# Designing a minibinder for adenine phosphoribosyltransferase

The target is a bacterial adenine phosphoribosyltransferase, an enzyme that recycles adenine into AMP. The site centers on its strand from Arg13 to Asp18 and a neighboring hydrophobic patch that includes Leu47, Ile48 and Leu67.

Target sequence: MTLHKDAIQPGQRVLICDDLLATGGTIKATIELIEKLGGVVVGCAFLIELMDLHGRDKIKGYDIITLMEY

Starting binder, 94 residues: PSLREIKRDLAEDPEAVVMFILPDLETGRPVNFFYNFQTGRAVGPKGTYTLDEFRDVAGGFYDLNDPMDRKLRALSFRLLALVRSVADAHRAAQ

Computed backbone of the complex, before any changes:
Amino acid sequence: MTLHKDAIQPGQRVLICDDLLATGGTIKATIELIEKLGGVVVGCAFLIELMDLHGRDKIKGYDIITLMEY
Amino acid sequence: PSLREIKRDLAEDPEAVVMFILPDLETGRPVNFFYNFQTGRAVGPKGTYTLDEFRDVAGGFYDLNDPMDRKLRALSFRLLALVRSVADAHRAAQ
């Protein structure tokens, strides 16, 4: 994941939108990077969640919205 | 939380941003876009986009001959409609 440091400012609230929540590894890494830059992740929204892969377990403590469970 | 709750939280903070992660059509690697409610623009690696232009970018990834891609595209547009309603709320408050 490459994140331009000027994309967010310290203290800025961020909603992350991605197409797929699978194992949760990618979204966890994204959250960690945003937080290192001083951003505040207020939630994650996904088009699809793959329930059998239990990705939510990697991001406990964050508000998660999924539009379709597969 | 519900989509309604997220919409309210975003509408209360004009400095909030929405990060969209989309696949690059040429490489398949994830590319990040940041939509800023103050500017009304999504910033990506190749430039900036109004929300309408970004909808075209986000929708262009999907193969409309594939039924699953049609569903994903519709879900993507549903999420963008939420972002637009927040953007409209910020504009009306000015």
């Amino acid at each position: 994941m490459t994140l331009h440091k000027d994309a967010i400012q310290p203290g800025q609230r961020v909603l992350i939108c991605d197409d797929l929540l699978a194992t949760g590894g990618t979204i966890k890494a994204t959250i960690e990077l945003i937080e290192k830059l001083g951003g505040v992740v207020v939630g994650c929204a996904f088009l699809i969640e793959l329930m059998d892969l239990h990705g939510r377990d990697k991001i406990k403590g964050y508000d998660i919205i999924t539009l379709m469970e597969y | 939380p519900s989509l309604r709750e997220i919409k309210r939280d975003l509408a209360e903070d004009p400095e909030a941003v929405v990060m969209f992660i989309l696949p690059d059509l040429e490489t398949g690697r994830p590319v990040n876009f940041f939509y800023n409610f103050q500017t009304g623009r999504a910033v990506g690696p190749k430039g900036t986009y109004t929300l309408d232009e970004f909808r075209d970018v986000a929708g262009g990834f999907y193969d409309l001959n594939d039924p699953m891609d049609r569903k994903l595209r519709a879900l993507s547009f549903r999420l963008l409609a939420l972002v637009r309603s927040v953007a409209d709320a910020h504009r009306a408050a000015q």

The binder's first strand pairs with the target's through backbone hydrogen bonds, flanked by its first and third helices. All structures are models, so every effect on binding is computed rather than measured. Residues belong to the binder unless marked as the target's, and each design is made from and compared with the current lead, initially the starting binder.

## Pro1→Glu + Val18→Phe + Leu72→Trp

What happens when Pro1, Val18 and Leu72, which touch target Asp63, Leu15 and Leu47/Ile48 respectively, all grow?

The design is predicted to bind far more weakly. No reliable binding arrangement emerges; crowding by the two aromatics is only a guess.

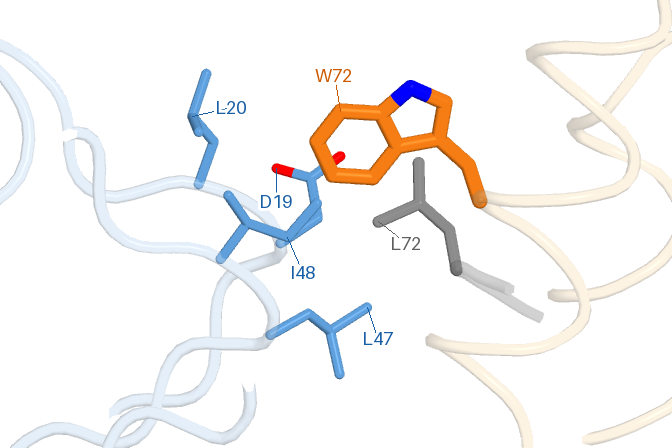
Leu72→Trp near target Leu47 and Ile48, with the old side chain gray, the new one orange and target residues blue. Only one of the repeated predictions is pictured each time, with dashes for its possible hydrogen bonds; the text goes by what most predictions agree on, which may be fewer bonds.

## Ile6→Asn + Ala16→Pro + Leu75→Phe

Ile6 meets target Leu15 and Ile65, Ala16 target Arg13, and Leu75 target Leu47, Leu67 and Met68. Can all three be replaced?

Computed binding drops sharply. The binder shifts, polar Asn6 finds no steady partner, and Phe75 trades target Met68 for Phe46. Pro16 still touches target Arg13. Lost hydrophobic packing may contribute.

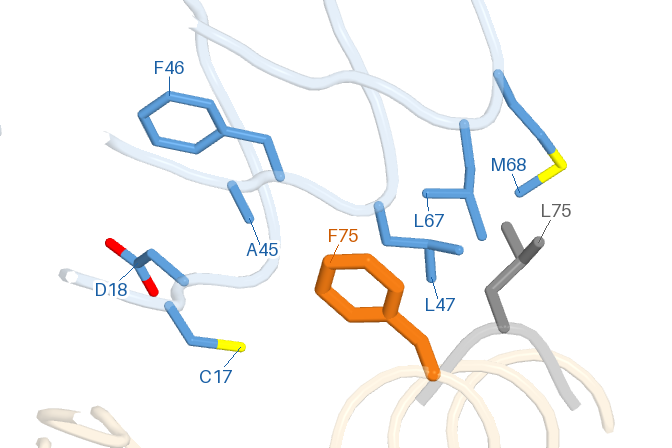
Leu75→Phe among target Phe46, Leu47, Leu67 and Met68.

## Ser2→Phe + Leu10→Met + Phe34→Val

Ser2 grazes target Ile65, Leu10 rests on target Leu15, and Phe34 covers target Leu3, Ala7 and Ile8. What does redistributing their bulk do?

Predicted binding is much weaker. Phe2 gains packing along target residues 65–67, Met10 keeps its partner, and Val34 loses target Leu3. These contacts reveal no single cause.

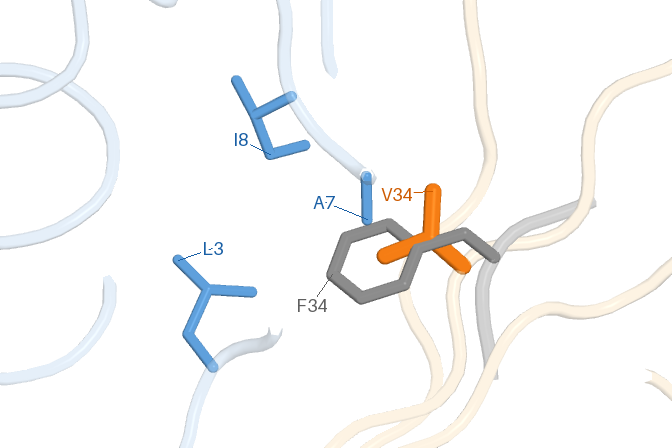
Phe34→Val beside target Leu3, Ala7 and Ile8.

## Phe34→Val

What about shrinking only Phe34, the second-strand ring over target Leu3, Ala7 and Ile8?

Computed binding hardly changes. Val34 keeps just target Ala7, while Met19 picks up target Leu3. The previous loss therefore probably involves Ser2→Phe or Leu10→Met.

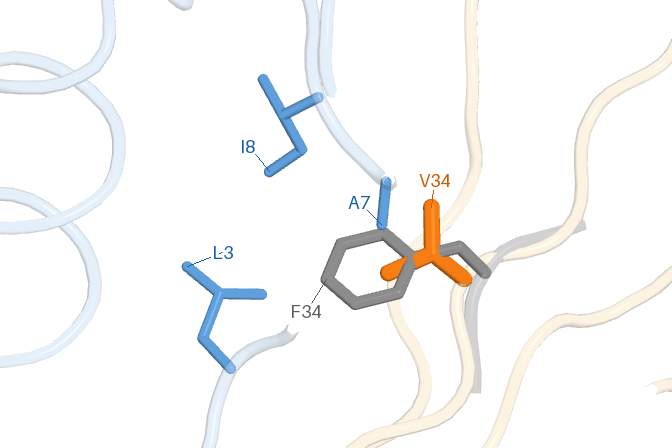
Phe34→Val with target Leu3, Ala7 and Ile8.

## Leu75→Phe

Does the third helix accept a ring at Leu75, against target Leu47, Leu67 and Met68?

This mutation alone is predicted to bind far more weakly. Phe75 again swaps target Met68 for Phe46, and neighbors Leu72 and Leu79 lose target Ile48 and Ala45. The rigid ring seems to disturb the helix's fit.

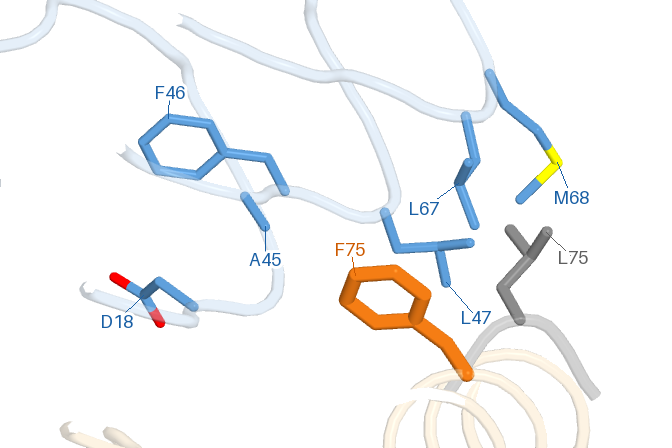
Leu75→Phe near target Phe46, Leu47, Leu67 and Met68.

## Ala16→Val + Met68→Phe + Leu79→Lys

Ala16 touches target Arg13, Met68 target Tyr70, and Leu79 target Cys17, Ala45 and Leu47. How do two bulkier groups and a charge fare?

Computed binding falls steeply. Val16 keeps its contact, Phe68 has none, and Lys79 forms a salt bridge with target Asp18 as the binder shifts. That pairing apparently cannot offset the lost packing.

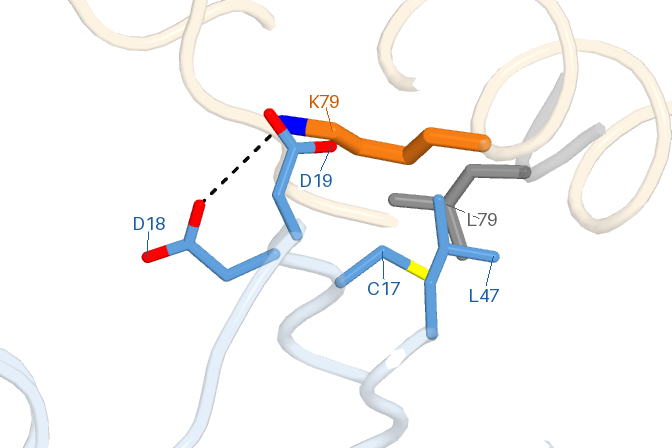
Leu79→Lys near target Cys17, Asp18, Asp19 and Leu47, with the old binder superimposed.

## Leu10→Asn + Ile21→Glu + Leu75→Arg

Can polar residues replace Leu10 on target Leu15, Ile21 on target Met1 and Asp18, and Leu75 in the hydrophobic patch?

The design is predicted to bind much more weakly. Asn10 stays in contact, but the binder moves, Arg75 leaves the patch for target Asp19, and Glu21 loses its backbone pairing with target Cys17. Repulsion between Glu21 and target Asp18 probably adds to the cost.

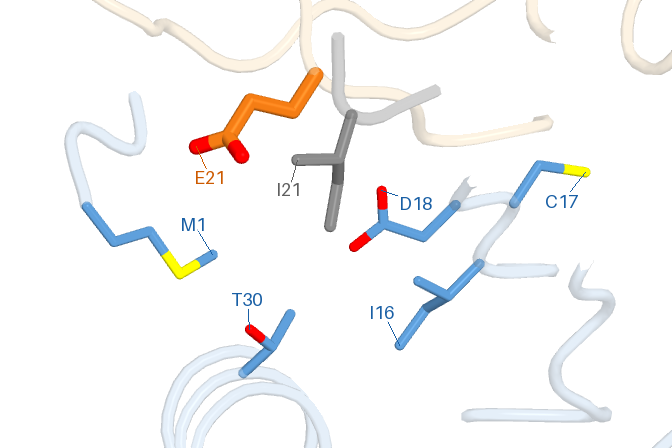
Ile21→Glu near target Met1, Cys17 and Asp18.

## Phe20→Trp + Leu75→Met + Ser76→Gly

Phe20 lies on target Cys17, Leu75 fills the patch, and Ser76 brushes target Leu47. What do these substitutions change?

Predicted binding stays about level. All three keep their contacts, suggesting that flexible methionine fits position 75 where a ring or charge does not.

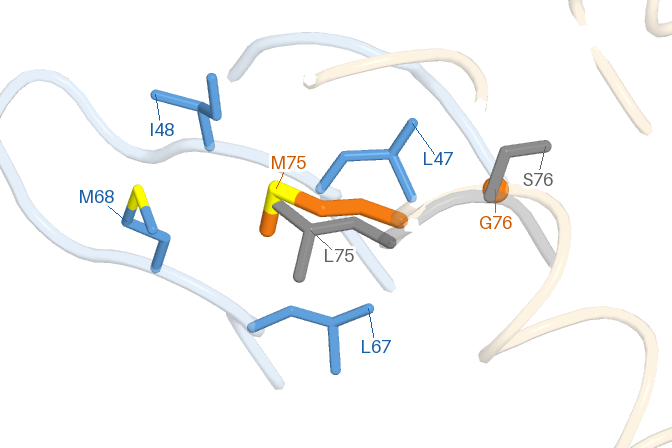
Leu75→Met and Ser76→Gly near target Leu47, Ile48, Leu67 and Met68.

## Pro1→Gln + Val18→Phe + Phe34→Leu

What follows from changing Pro1 on target Asp63, Val18 on target Leu15, and Phe34 on target Leu3, Ala7 and Ile8?

Computed binding goes down markedly. Gln1 and Leu34 lose target Asp63 and Leu3 respectively. Phe18 adds target Cys17, while Ile6 loses target Leu15, perhaps through crowding. Both designs containing Phe18 fare poorly, but both also replace Pro1.

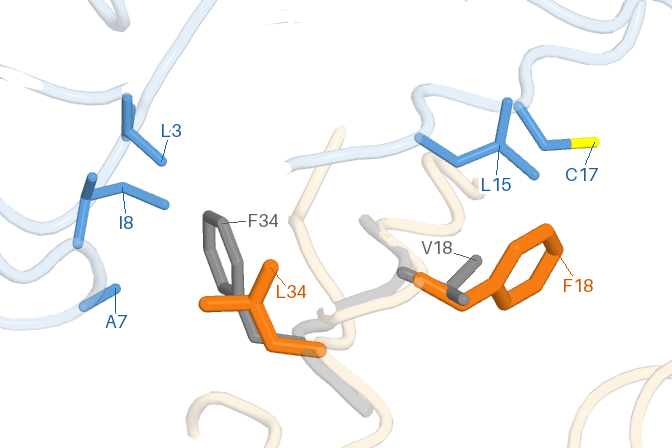
Phe34→Leu and Val18→Phe near target Ala7, Ile8, Leu15 and Cys17.

## Leu79→Gly

What if Leu79 gives up the side chain touching target Cys17, Ala45 and Leu47?

Predicted binding weakens greatly. Gly79 makes no steady contact, and the shifted binder loses some packing at Leu72 and Leu75. Leu79 appears to anchor the helix, which glycine may also destabilize.

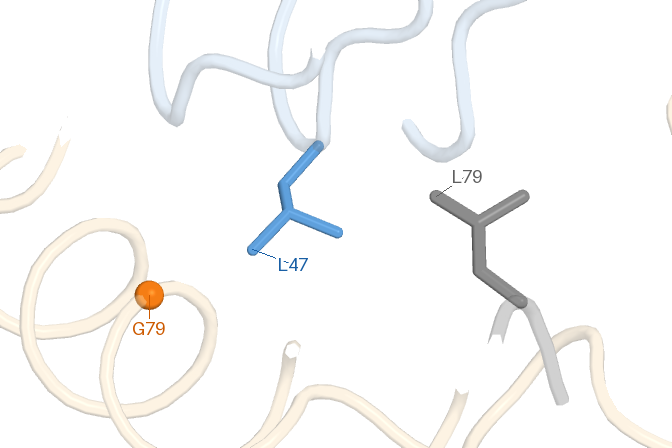
Leu79→Gly beside target Leu47, with the old binder superimposed.

## Asp13→Tyr + Met19→Trp + Arg78→Met

Asp13 pairs with target Arg13, Met19 touches target Met1, Ile16, Thr30 and Ile34, and Arg78 skims target Leu67. How does a more hydrophobic trio compare?

It is predicted to bind more weakly. Tyr13 gains target Val42 but forfeits the salt bridge, one plausible cause. Trp19 keeps the backbone pairing and trades target Met1 for Val14; Met78 remains marginal.

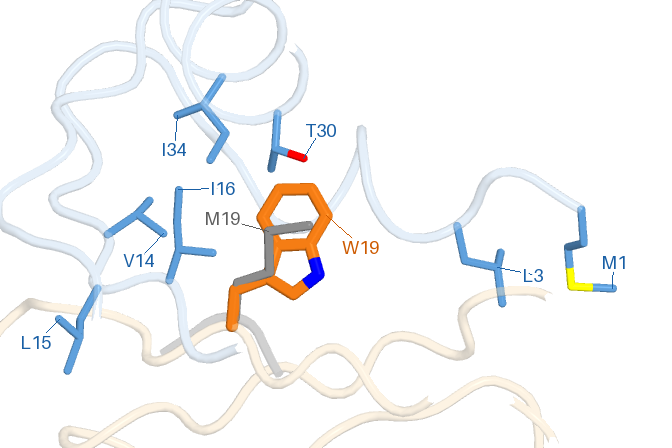
Met19→Trp among target Val14, Ile16, Thr30 and Ile34.

## Gly59→Ala

Does Gly59 matter, sitting in the second helix without steady target contact?

Computed binding goes up, and this design becomes the current lead. Ala59 makes no contact either, so the interface does not explain the gain. Alanine may stabilize the helix.

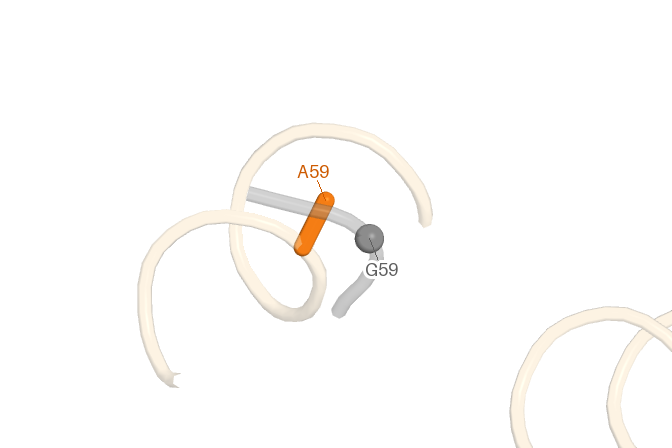
Gly59→Ala, with no target residue close enough to draw.

## Lys46→Asn

What does removing the charge of Lys46, a loop residue with no steady target partner, do?

Predicted binding is essentially unchanged. Asn46 also stays clear of the target, so the lead keeps lysine.

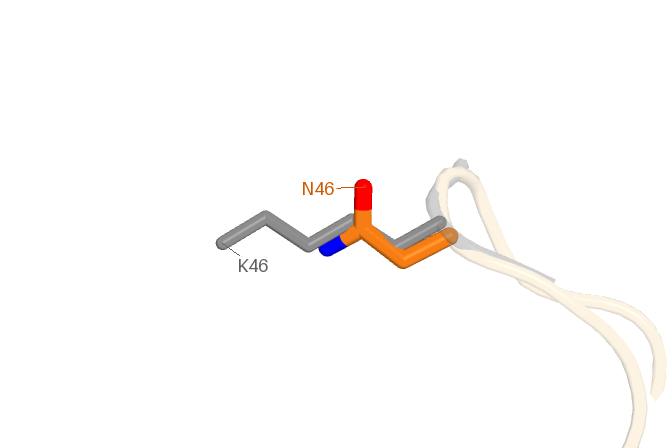
Lys46→Asn, with no target residue nearby.

## Glu15→Ala + Ser76→Met + Ser85→Glu

Glu15 hydrogen-bonds through its backbone to target Gln12, Ser76 grazes target Leu47, and Ser85 has no partner. What do new side chains bring?

Computed binding holds steady. Ala15 preserves the bond, which needs no side chain, Met76 packs against target Leu47, and Glu85 remains free.

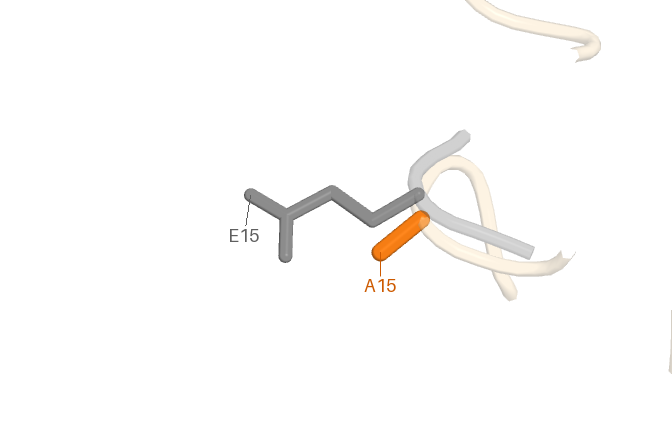
Glu15→Ala, with no target residue drawn.

## Ile6→Val

Can Ile6, touching target Leu15 and Ile65 from the first helix, be shortened?

The predicted binding is about the same. Val6 retains only target Ile65, which may be enough hydrophobic contact here.

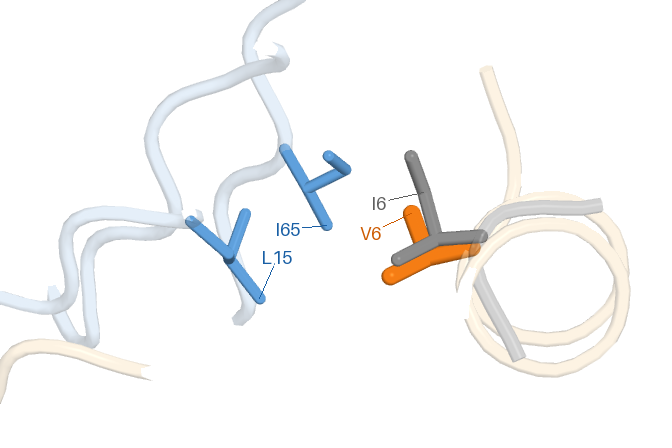
Ile6→Val beside target Leu15 and Ile65.

## Leu72→Lys + Ser76→Met + His90→Trp

Leu72 rests on target Leu47 and Ile48, Ser76 brushes target Leu47, and His90 has no partner. How does this combination fare?

Computed binding barely moves. Lys72 keeps target Ile48 and forms a salt bridge with target Asp19, Met76 covers target Leu47, and Trp90 stays free. Contacts lost at Pro1, Leu3 and Val18 may offset these gains.

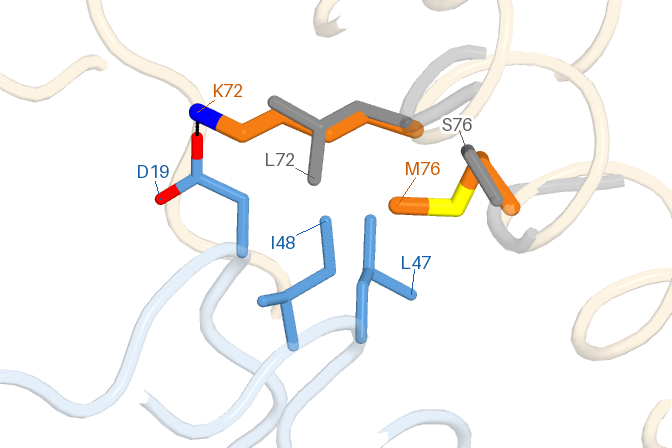
Leu72→Lys and Ser76→Met near target Asp19, Leu47 and Ile48.

## Glu15→Ala + Leu82→Val + Ala89→Glu

Glu15 bonds to target Gln12 by its backbone, while Leu82 and Ala89 lack steady target contacts. What does changing them achieve?

The design is predicted to bind more tightly and becomes the current lead. The mutated positions gain no contacts, but the binder's N-terminus resettles, with Ser2 hydrogen-bonding to the backbone of target Thr66. The effect may be indirect, and no single mutation can be credited.

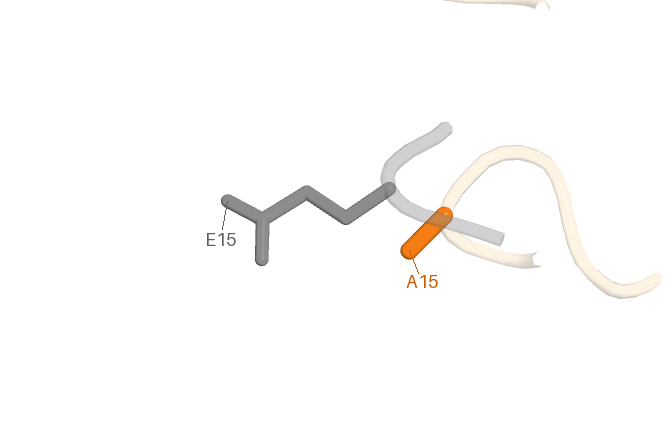
Glu15→Ala, with no target residue close enough to show.

## Ser76→Met

What does Ser76, at the fringe of target Leu47, offer when lengthened on its own?

Computed binding remains similar, and the mutation is not kept. Met76 packs on target Leu47, but that extra contact seems insufficient.

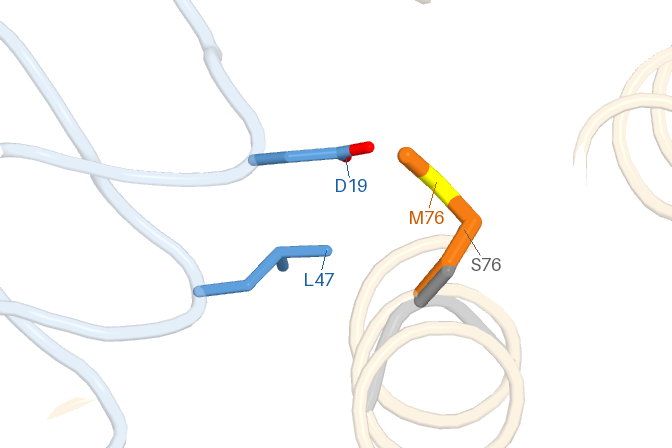
Ser76→Met near target Asp19 and Leu47.

## Lys7→Leu + Leu72→Lys + Ser76→Met

Lys7 has no steady partner, Leu72 now touches target Asp19, Leu47 and Ile48, and Ser76 skims target Leu47. What happens when they change together?

Computed binding goes up, and all three mutations are kept. Lys72 pairs with target Asp19, Met76 takes over target Leu47, and Leu7 grazes target Leu15 as Ile6 packs there again. Lys72 and Met76 brought no predicted gain in an earlier combination, so Leu7 or the updated lead may matter.

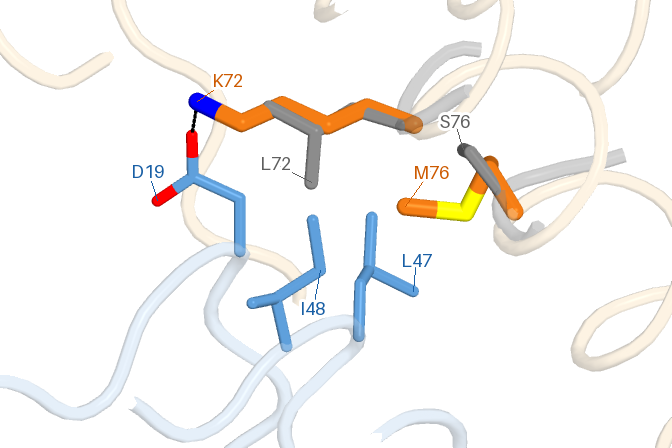
Leu72→Lys and Ser76→Met beside target Asp19, Leu47 and Ile48.

## What this target wants from a binder

The last design is the best overall and is predicted to bind far more tightly than the start, with a confidently modeled interface. It carries Lys7→Leu + Glu15→Ala + Gly59→Ala + Leu72→Lys + Ser76→Met + Leu82→Val + Ala89→Glu.

Final sequence: PSLREILRDLAEDPAAVVMFILPDLETGRPVNFFYNFQTGRAVGPKGTYTLDEFRDVAAGFYDLNDPMDRKKRALMFRLLAVVRSVADEHRAAQ

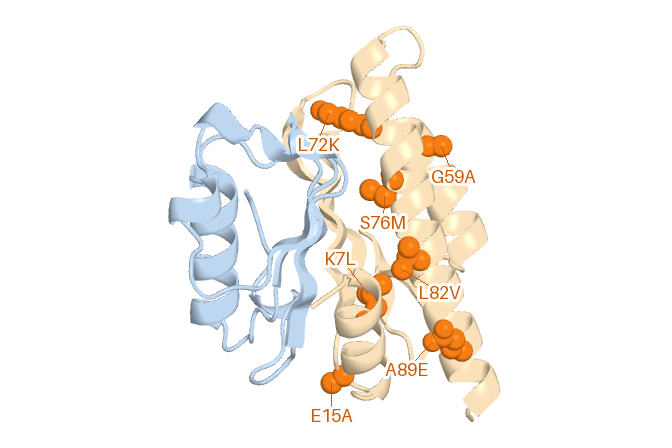
The final complex, with the target pale blue, the binder pale orange and side chains differing from the start as orange spheres.

The predictions favor preserving the backbone pairing of Val17, Met19 and Ile21 with the target strand. On the hydrophobic patch, they favor leucine or methionine at 75 and leucine at 79. Nonpolar residues at 6 and 10 cover target Leu15 and Ile65.

Charges appear best placed at the rim: Asp9 and Asp13 by target Arg13, and Lys72 by target Asp19 with Met76 alongside. Away from the target, alanine is favored over glycine at 59, while position 34 tolerates a smaller side chain.

The clearest predicted losses come from phenylalanine at 75 and glycine at 79. Combined mutations also caution against charges at those positions, an acid at 21 and a ring at 18.